# Shaping a minibinder against a cupin domain

We begin with an 82-residue helical minibinder that has no well-defined way of sitting on its target, a cupin type-2 domain-containing protein from Pseudomonadota.

Here is the target sequence: MKRPGAIPTVQIDNERVKVTEWRFPPGGETGWHRHSMDYVVVPMTTGPLLLETPEGSVTSQLTRGVSYTRPEGVEHNVINPSDTEFVFVEIEIKAA

And here is the starting design: SELLEKIEKAGQVSKEMREALIEIAGLDPKKYAPFINNPQPDALMVAFFIKKAREKGMSDEEILAAIKKKAPKDYEAIMAVN

The predicted pose of the binder on its target:
């Protein structure tokens, strides 16, 4: 069965940062993508995400309010495997 | 990949292994200091470094040899996975 798409909402987009809320319905996915910028993720909910990568799939446990960072060049598809909605905010750091 | 699956099942990624992964990937250790200093496994970053090593032309055997040299306990744990 085809997964529903995660819903992006751009909150800030200026010369320094782009801030996007990602809202995942149950089973939702971003689709395959590669990050061109370093970024920070701020989970708004708690739960697992399934990350498909070129090297295989991994599961990451996210906790509301516990932020983390990733470098440019990360390439993956992000999937909400749960039966409930998952939400995080993504902050992309633009080159100065 | 079979290598990433074995690393995941082994359940640990020591500081020595984290340093080895950055080295074989040919990346700047200053940029990846949060990974080096984080004792919790970060499977996405492990996958990222393996991908970078493969882009440089390293085989699974060469990656494992580098791990064996720099982080022999991690190597033994990986090879013990069924």
């Amino acid at each position: 069965m085809k997964r529903p798409g995660a819903i992006p909402t751009v909150q800030i987009d200026n010369e320094r940062v782009k801030v996007t809320e990602w809202r995942f319905p149950p089973g939702g996915e971003t689709g395959w993508h590669r990050h061109s910028m370093d970024y920070v993720v701020v989970p708004m909910t708690t739960g697992p995400l399934l990350l498909e990568t070129p090297e295989g799939s991994v599961t990451s446990q996210l906790t509301r309010g516990v932020s983390y960072t990733r470098p440019e060049g990360v390439e993956h598809n992000v999937i909400n495997p749960s039966d409930t909605e998952f939400v995080f905010v993504e902050i992309e750091i633009k080159a100065a | 990949s079979e290598l990433l699956e074995k690393i995941e099942k082994a359940g640990q990624v020591s500081k020595e292994m984290r340093e080895a992964l950055i080295e074989i990937a040919g990346l700047d250790p200053k940029k990846y200091a949060p990974f080096i200093n984080n004792p919790q496994p970060d499977a996405l970053m492990v996958a990222f470094f393996i991908k970078k090593a493969r882009e440089k032309g390293m085989s699974d055997e060469e990656i494992l040899a580098a791990i064996k040299k720099k982080a022999p306990k991690d190597y033994e744990a990986i090879m013990a996975v069924n």

All the structures are computed, so every effect on binding is a prediction rather than a measurement. At each step we compare a variant with the best design so far, which we call the reference. Changes are always in the binder, and the target's residues are labeled as such.

## Glutamate at 42, glycine at 48

With glutamate in place of Asp42 and glycine in place of Phe48, the design ranks worse. Neither version has a reliable placement, so we cannot compare contacts. Position 42 is in a loop and 48 in helix 4, where a flexible glycine may weaken the fold, but either change could be responsible.

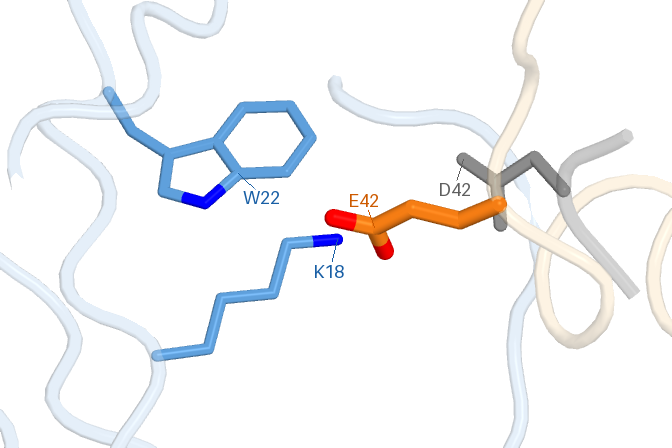
Glutamate in place of Asp42 near target Lys18 and Trp22, with the old binder laid onto the new pose; close-ups show old side chains in gray, new ones in orange and target residues in blue. Each close-up shows one of several predicted models, with close polar atoms joined by dashes; a bond that most other predictions lack is treated as absent in the text.

## Tyrosine at 48

Tyrosine in place of Phe48 is predicted to diminish binding. This keeps the aromatic ring and adds a hydroxyl, but the placement remains too uncertain to suggest a cause. The start is still our reference.

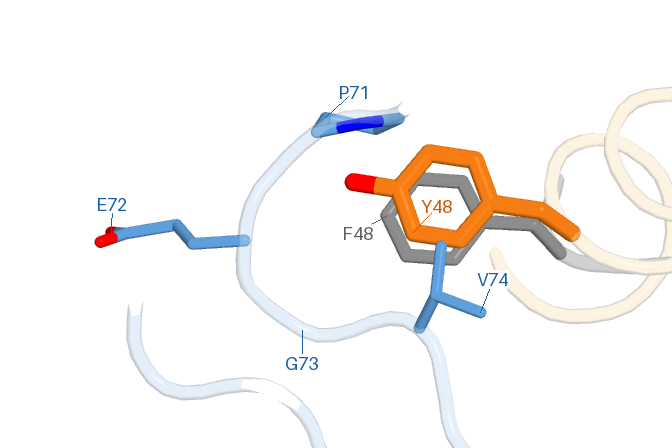
Tyrosine in place of Phe48, with target Pro71, Glu72, Gly73 and Val74.

## Glutamine at 8, histidine at 51

Now take glutamine in place of Glu8 and histidine in place of Lys51: computed binding goes up. The binder also settles into a definite position. Gln8, in helix 1, only grazes target Ser57 and Val58, while His51, in helix 4, rests against target Pro54 and Glu55 and hydrogen-bonds to that glutamate.

A compact polar ring plausibly suits this loop, although we cannot divide the credit. We carry both changes forward.

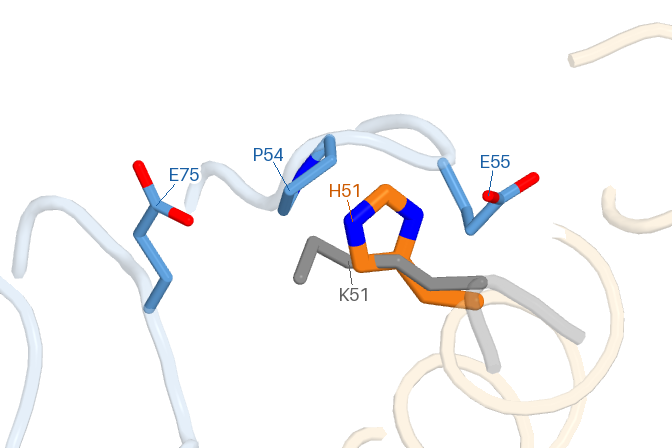
Histidine in place of Lys51, with target Pro54, Glu55 and Glu75.

## Tyrosine at 31, glutamate at 50

Tyrosine in place of Lys31, together with glutamate in place of Ile50, ranks worse. In the reference, Lys31 of helix 3 forms a salt bridge with target Asp38, and Ile50 of helix 4 lies against target Glu55. The variant cannot be placed reliably. Removing a charge pair and bringing two acids together could each contribute, and we keep neither change.

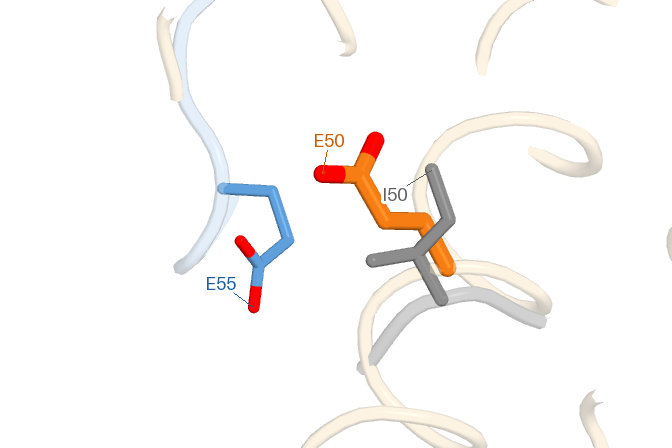
Glutamate in place of Ile50, with target Glu55.

## Valine at 43

Valine in place of Ala43 is predicted to destabilize the complex. Both side chains reach from their loop to target Val58, and the binder's Gln8 even gains packing there. The contacts do not explain the decline; perhaps a branched residue fits the loop poorly. Alanine stays.

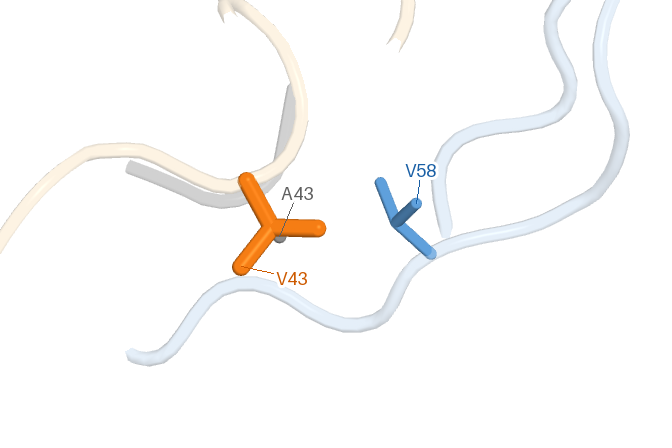
Valine in place of Ala43, with target Val58.

## Threonine at 47

Computed binding goes down with threonine in place of Ala47. From helix 4, alanine brushes target Thr53 and Glu55, and threonine adds a glancing contact with target Val58. Meanwhile, the binder's Ser1 loses its hydrogen bond to target Glu55, and Leu44 stops packing against target Val58. The extra bulk may disturb its neighbors, and the reference stands.

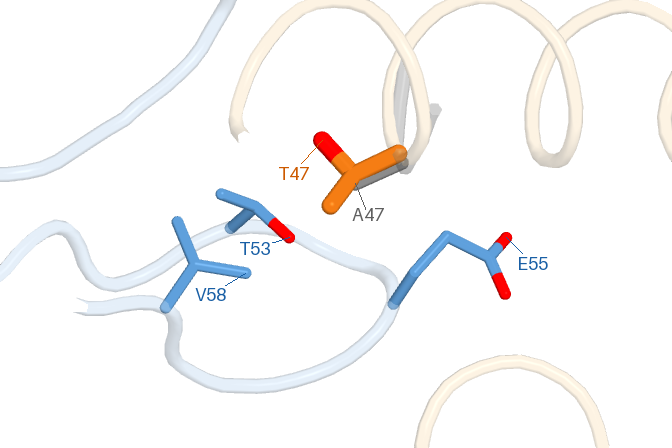
Threonine in place of Ala47, with target Thr53, Glu55 and Val58.

## Aspartate at 4, leucine at 43

This step puts aspartate in place of Leu4 and leucine in place of Ala43, and it ranks worse. Leu4, in helix 1, normally covers target Glu55 and Gly56, while Ala43 meets target Val58. The variant has no dependable pose. Charge repulsion at 4 and crowding at 43 are both plausible, and both changes are dropped.

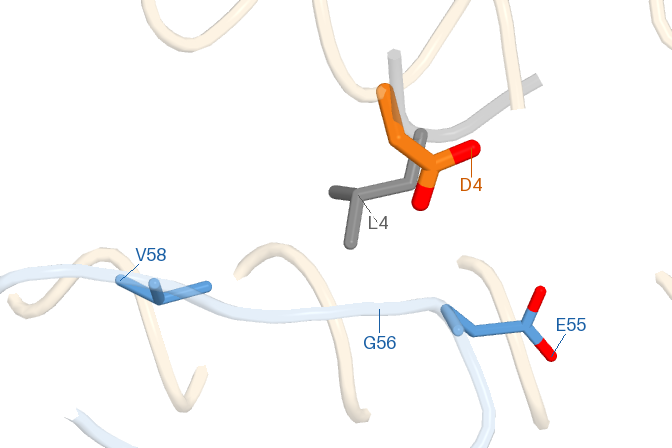
Aspartate in place of Leu4, with target Glu55, Gly56 and Val58.

## Glutamate at 44

Glutamate in place of Leu44 is predicted to boost binding greatly. The leucine, in helix 4, sits among target Leu51, Val58, Arg70 and Val74. Glutamate keeps the packing with target Leu51 and Arg70, forms a salt bridge with that arginine, and hydrogen-bonds to target His76. The binder's Asp42 and Met45 also gain packing against target Arg70.

We can infer that this site, despite its greasy residues, rewards a polar partner for the arginine. This variant becomes the reference.

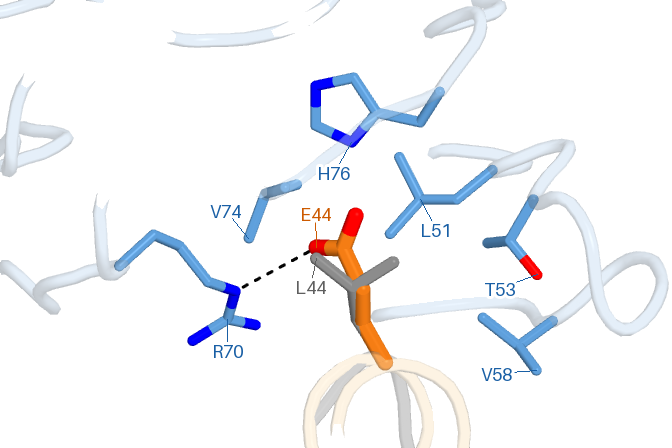
Glutamate in place of Leu44, with target Leu51, Val58, Arg70, Val74 and His76.

## Phenylalanine at 42, glycine at 45

With phenylalanine in place of Asp42 and glycine in place of Met45, computed binding goes down. Asp42 has a salt bridge with target Arg70, whereas phenylalanine finds no lasting partner. Met45, in helix 4, leans on target Arg70 and Pro71, but glycine scarcely reaches the arginine.

Some packing appears elsewhere, while Ser1 loses its contacts with target Glu55 and Lys31 its bridge to target Asp38. Stripping partners from the arginine probably matters, and we retain the reference.

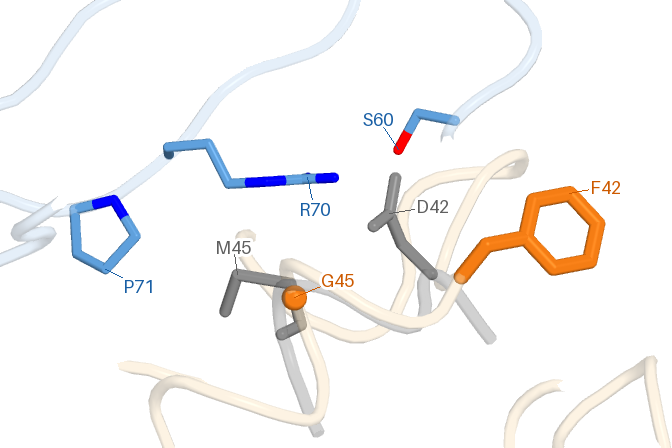
Glycine in place of Met45 and phenylalanine in place of Asp42, with target Ser60, Arg70 and Pro71.

## Glutamate at 31, tryptophan at 48

Glutamate in place of Lys31 and tryptophan in place of Phe48 are together predicted to diminish binding. The charge reversal removes the salt bridge to target Asp38. Phe48 fits against target Pro71, Gly73 and Val74, but the larger tryptophan misses the glycine, and the binder's Tyr32 loses its packing with the proline. Either change could be costly, and neither is kept.

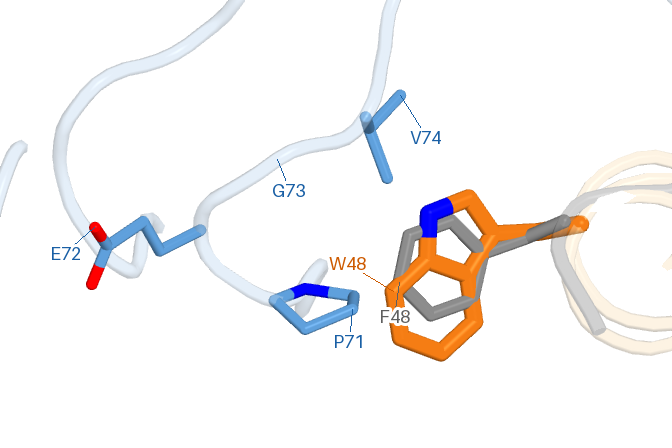
Tryptophan in place of Phe48, with target Pro71, Glu72, Gly73 and Val74.

## Aspartate at 44, tyrosine at 54

The design ranks worse with aspartate in place of Glu44 and tyrosine in place of Arg54. The shorter acid still bridges to target Arg70, but loses its packing there and its hydrogen bond to target His76. In helix 4, Tyr54 touches target Glu55 without the salt bridge that arginine supplies.

The binder's Ser1 and Asp42 also lose contacts, though Ala47 gains packing. With polar links lost at both changed sites, we cannot single out either. The reference holds.

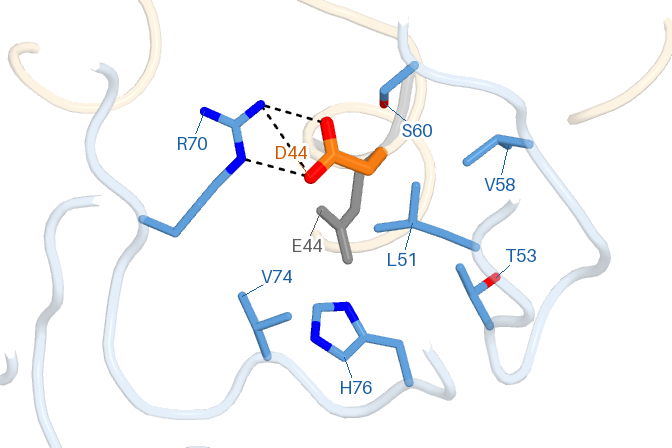
Aspartate in place of Glu44, with target residues including Leu51, Arg70 and His76.

## Serine at 44, methionine at 50

Serine in place of Glu44, paired with methionine in place of Ile50, is predicted to stabilize the complex. Serine trades glutamate's wider network for a hydrogen bond to target Arg70, and methionine lies against target Glu55 as isoleucine does.

Notice that the whole binder shifts. Leu4 gains packing with target Gly56, while Gln8 hydrogen-bonds to the backbone of target Ser57 and settles against target Val58. Ser1 gives up contacts with target Glu55, and Lys31 its bridge to target Asp38. A small polar residue may permit a better overall fit, but serine is not tested alone. Both changes enter the reference.

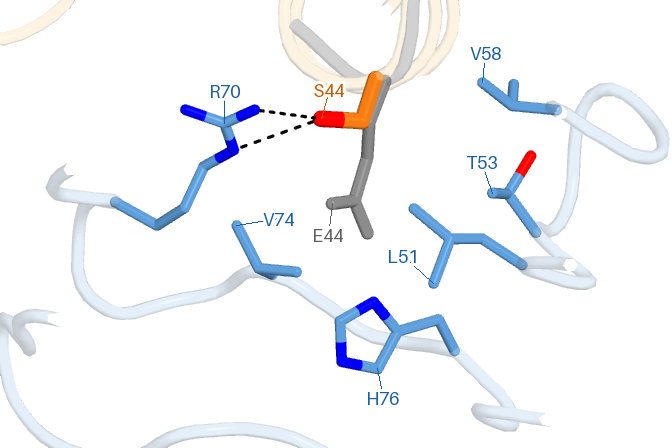
Serine in place of Glu44, with target Leu51, Val58, Arg70, Val74 and His76.

## Tyrosine at 4

Computed binding goes down sharply with tyrosine in place of Leu4. Both residues cover target Glu55 and Gly56, so we look farther away. Ser1 and Ala47 gain contacts with target Glu55, but His51 loses its hydrogen bond there. Also gone are Lys31's salt bridge, now to target Glu72, and Asp42's hydrogen bond to target Ser60. The larger ring may nudge the binder out of alignment. Leucine stays.

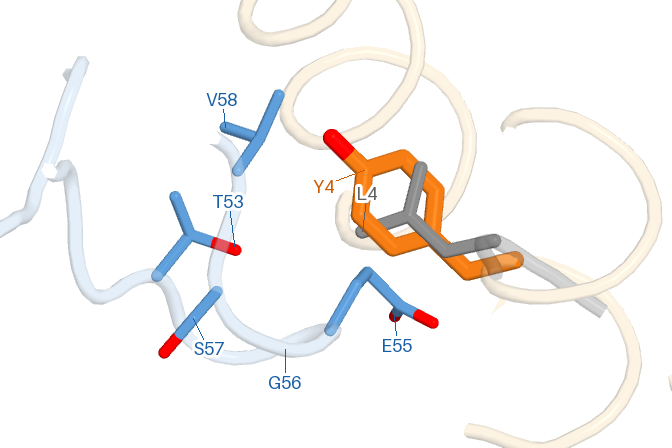
Tyrosine in place of Leu4, with target Glu55, Gly56, Ser57 and Val58.

## Arginine at 51

Arginine in place of His51 ranks far worse. It preserves the packing with target Pro54 and Glu55, but exchanges the hydrogen bond to that glutamate for a salt bridge with target Glu75. Leu4 gains packing with target Val58, while Lys31 loses its bridge to target Glu72. Histidine apparently fits here better than a long, positively charged side chain, and we keep it.

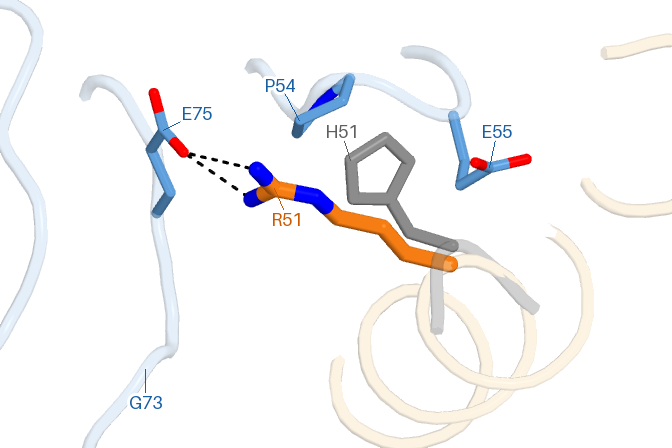
Arginine in place of His51, with target Pro54, Glu55, Gly73 and Glu75.

## Tyrosine at 4, isoleucine at 35

Combining tyrosine in place of Leu4 with isoleucine in place of Phe35 is predicted to destabilize the complex severely. Phe35, in helix 3, spans target Asp38, Thr69, Arg70 and Pro71; isoleucine reaches only the proline. Tyr4 keeps leucine's contacts, but Asp42 and His51 again lose their hydrogen bonds, and the binder's Lys52 approaches the like-charged target Arg34.

Because tyrosine alone already ranks far worse, isoleucine's own cost is unclear. We keep neither.

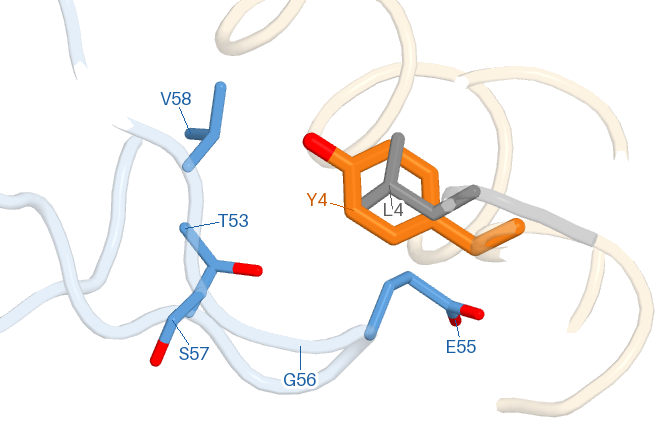
Tyrosine in place of Leu4, with target Thr53, Glu55, Gly56, Ser57 and Val58.

## Tyrosine at 48, revisited

On the current reference, tyrosine in place of Phe48 is predicted to diminish binding greatly. The ring still meets target Pro71, Gly73 and Val74, and tyrosine adds a hydrogen bond to the backbone of target Glu72. Leu4 even gains packing with target Val58. These contacts leave the result unexplained, though taking the hydroxyl out of water may cost more than its bond returns. Phenylalanine remains.

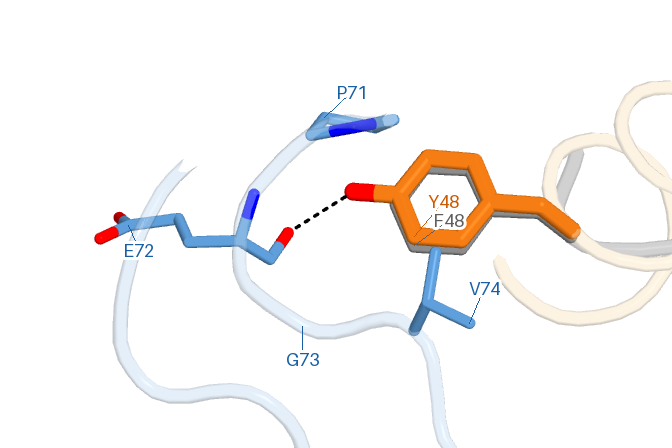
Tyrosine in place of Phe48, with target Pro71, Glu72, Gly73 and Val74.

## Lysine at 42 and 48

With lysine in place of Asp42 and lysine in place of Phe48, the design ranks far worse. Its placement also becomes uncertain. In the reference, Asp42 meets target Val58 and Ser60 and pairs with target Arg70, which lysine would likely repel. At 48, a charged chain replaces the ring covering target Pro71, Gly73 and Val74. Either could unsettle the interface, and both changes are discarded.

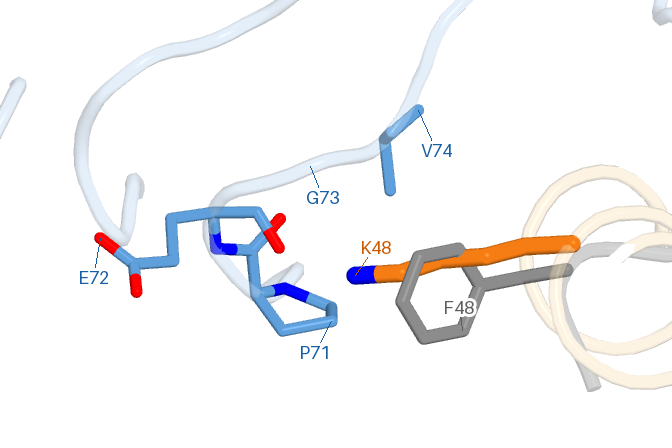
Lysine in place of Phe48, with the variant laid onto the earlier design's pose beside target Pro71, Glu72, Gly73 and Val74.

## What this target wants from a binder

The best design overall carries Gln8, Ser44, Met50 and His51. It ranks far better than the start, and its interface is predicted with confidence.

Here is its sequence: SELLEKIQKAGQVSKEMREALIEIAGLDPKKYAPFINNPQPDASMVAFFMHKAREKGMSDEEILAAIKKKAPKDYEAIMAVN

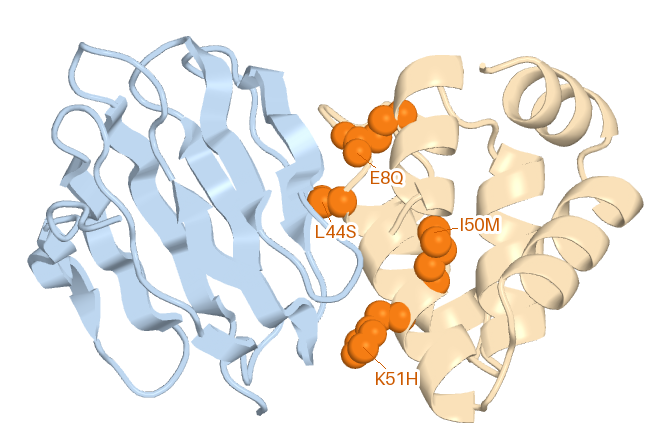
The whole final complex, with the target in pale blue, the binder in pale orange and side chains that differ from the start as orange spheres.

The predictions favor a binder that engages two patches. Around target Arg70, they favor an acid at 42 and a polar partner at 44, where glutamate ranks far above leucine, and serine, accompanied by Met50, higher still. Nonpolar packing surrounds them: Phe35 and Met45 cover target Arg70 and Pro71, and Phe48 covers target Pro71, Gly73 and Val74. Lys31 offers a positive charge to target Glu72.

Along the second patch, from target Thr53 to Val58, the favored design surrounds target Glu55 with packing from Leu4 and Met50, hydrogen bonds from Ser1 and His51, and a salt bridge from Arg54. Gln8 supplies a polar link to the target's backbone, and positions 43 and 47 do best as small alanines.

The predictions disfavor added bulk at those alanines, tyrosine at 4 or 48, and arginine at 51. Paired changes argue more tentatively against reversing the charges at 31 and 42, or placing acids beside target Glu55. Throughout, they favor the fit of the whole interface, since a variant can gain a hydrogen bond or a salt bridge and still rank far worse.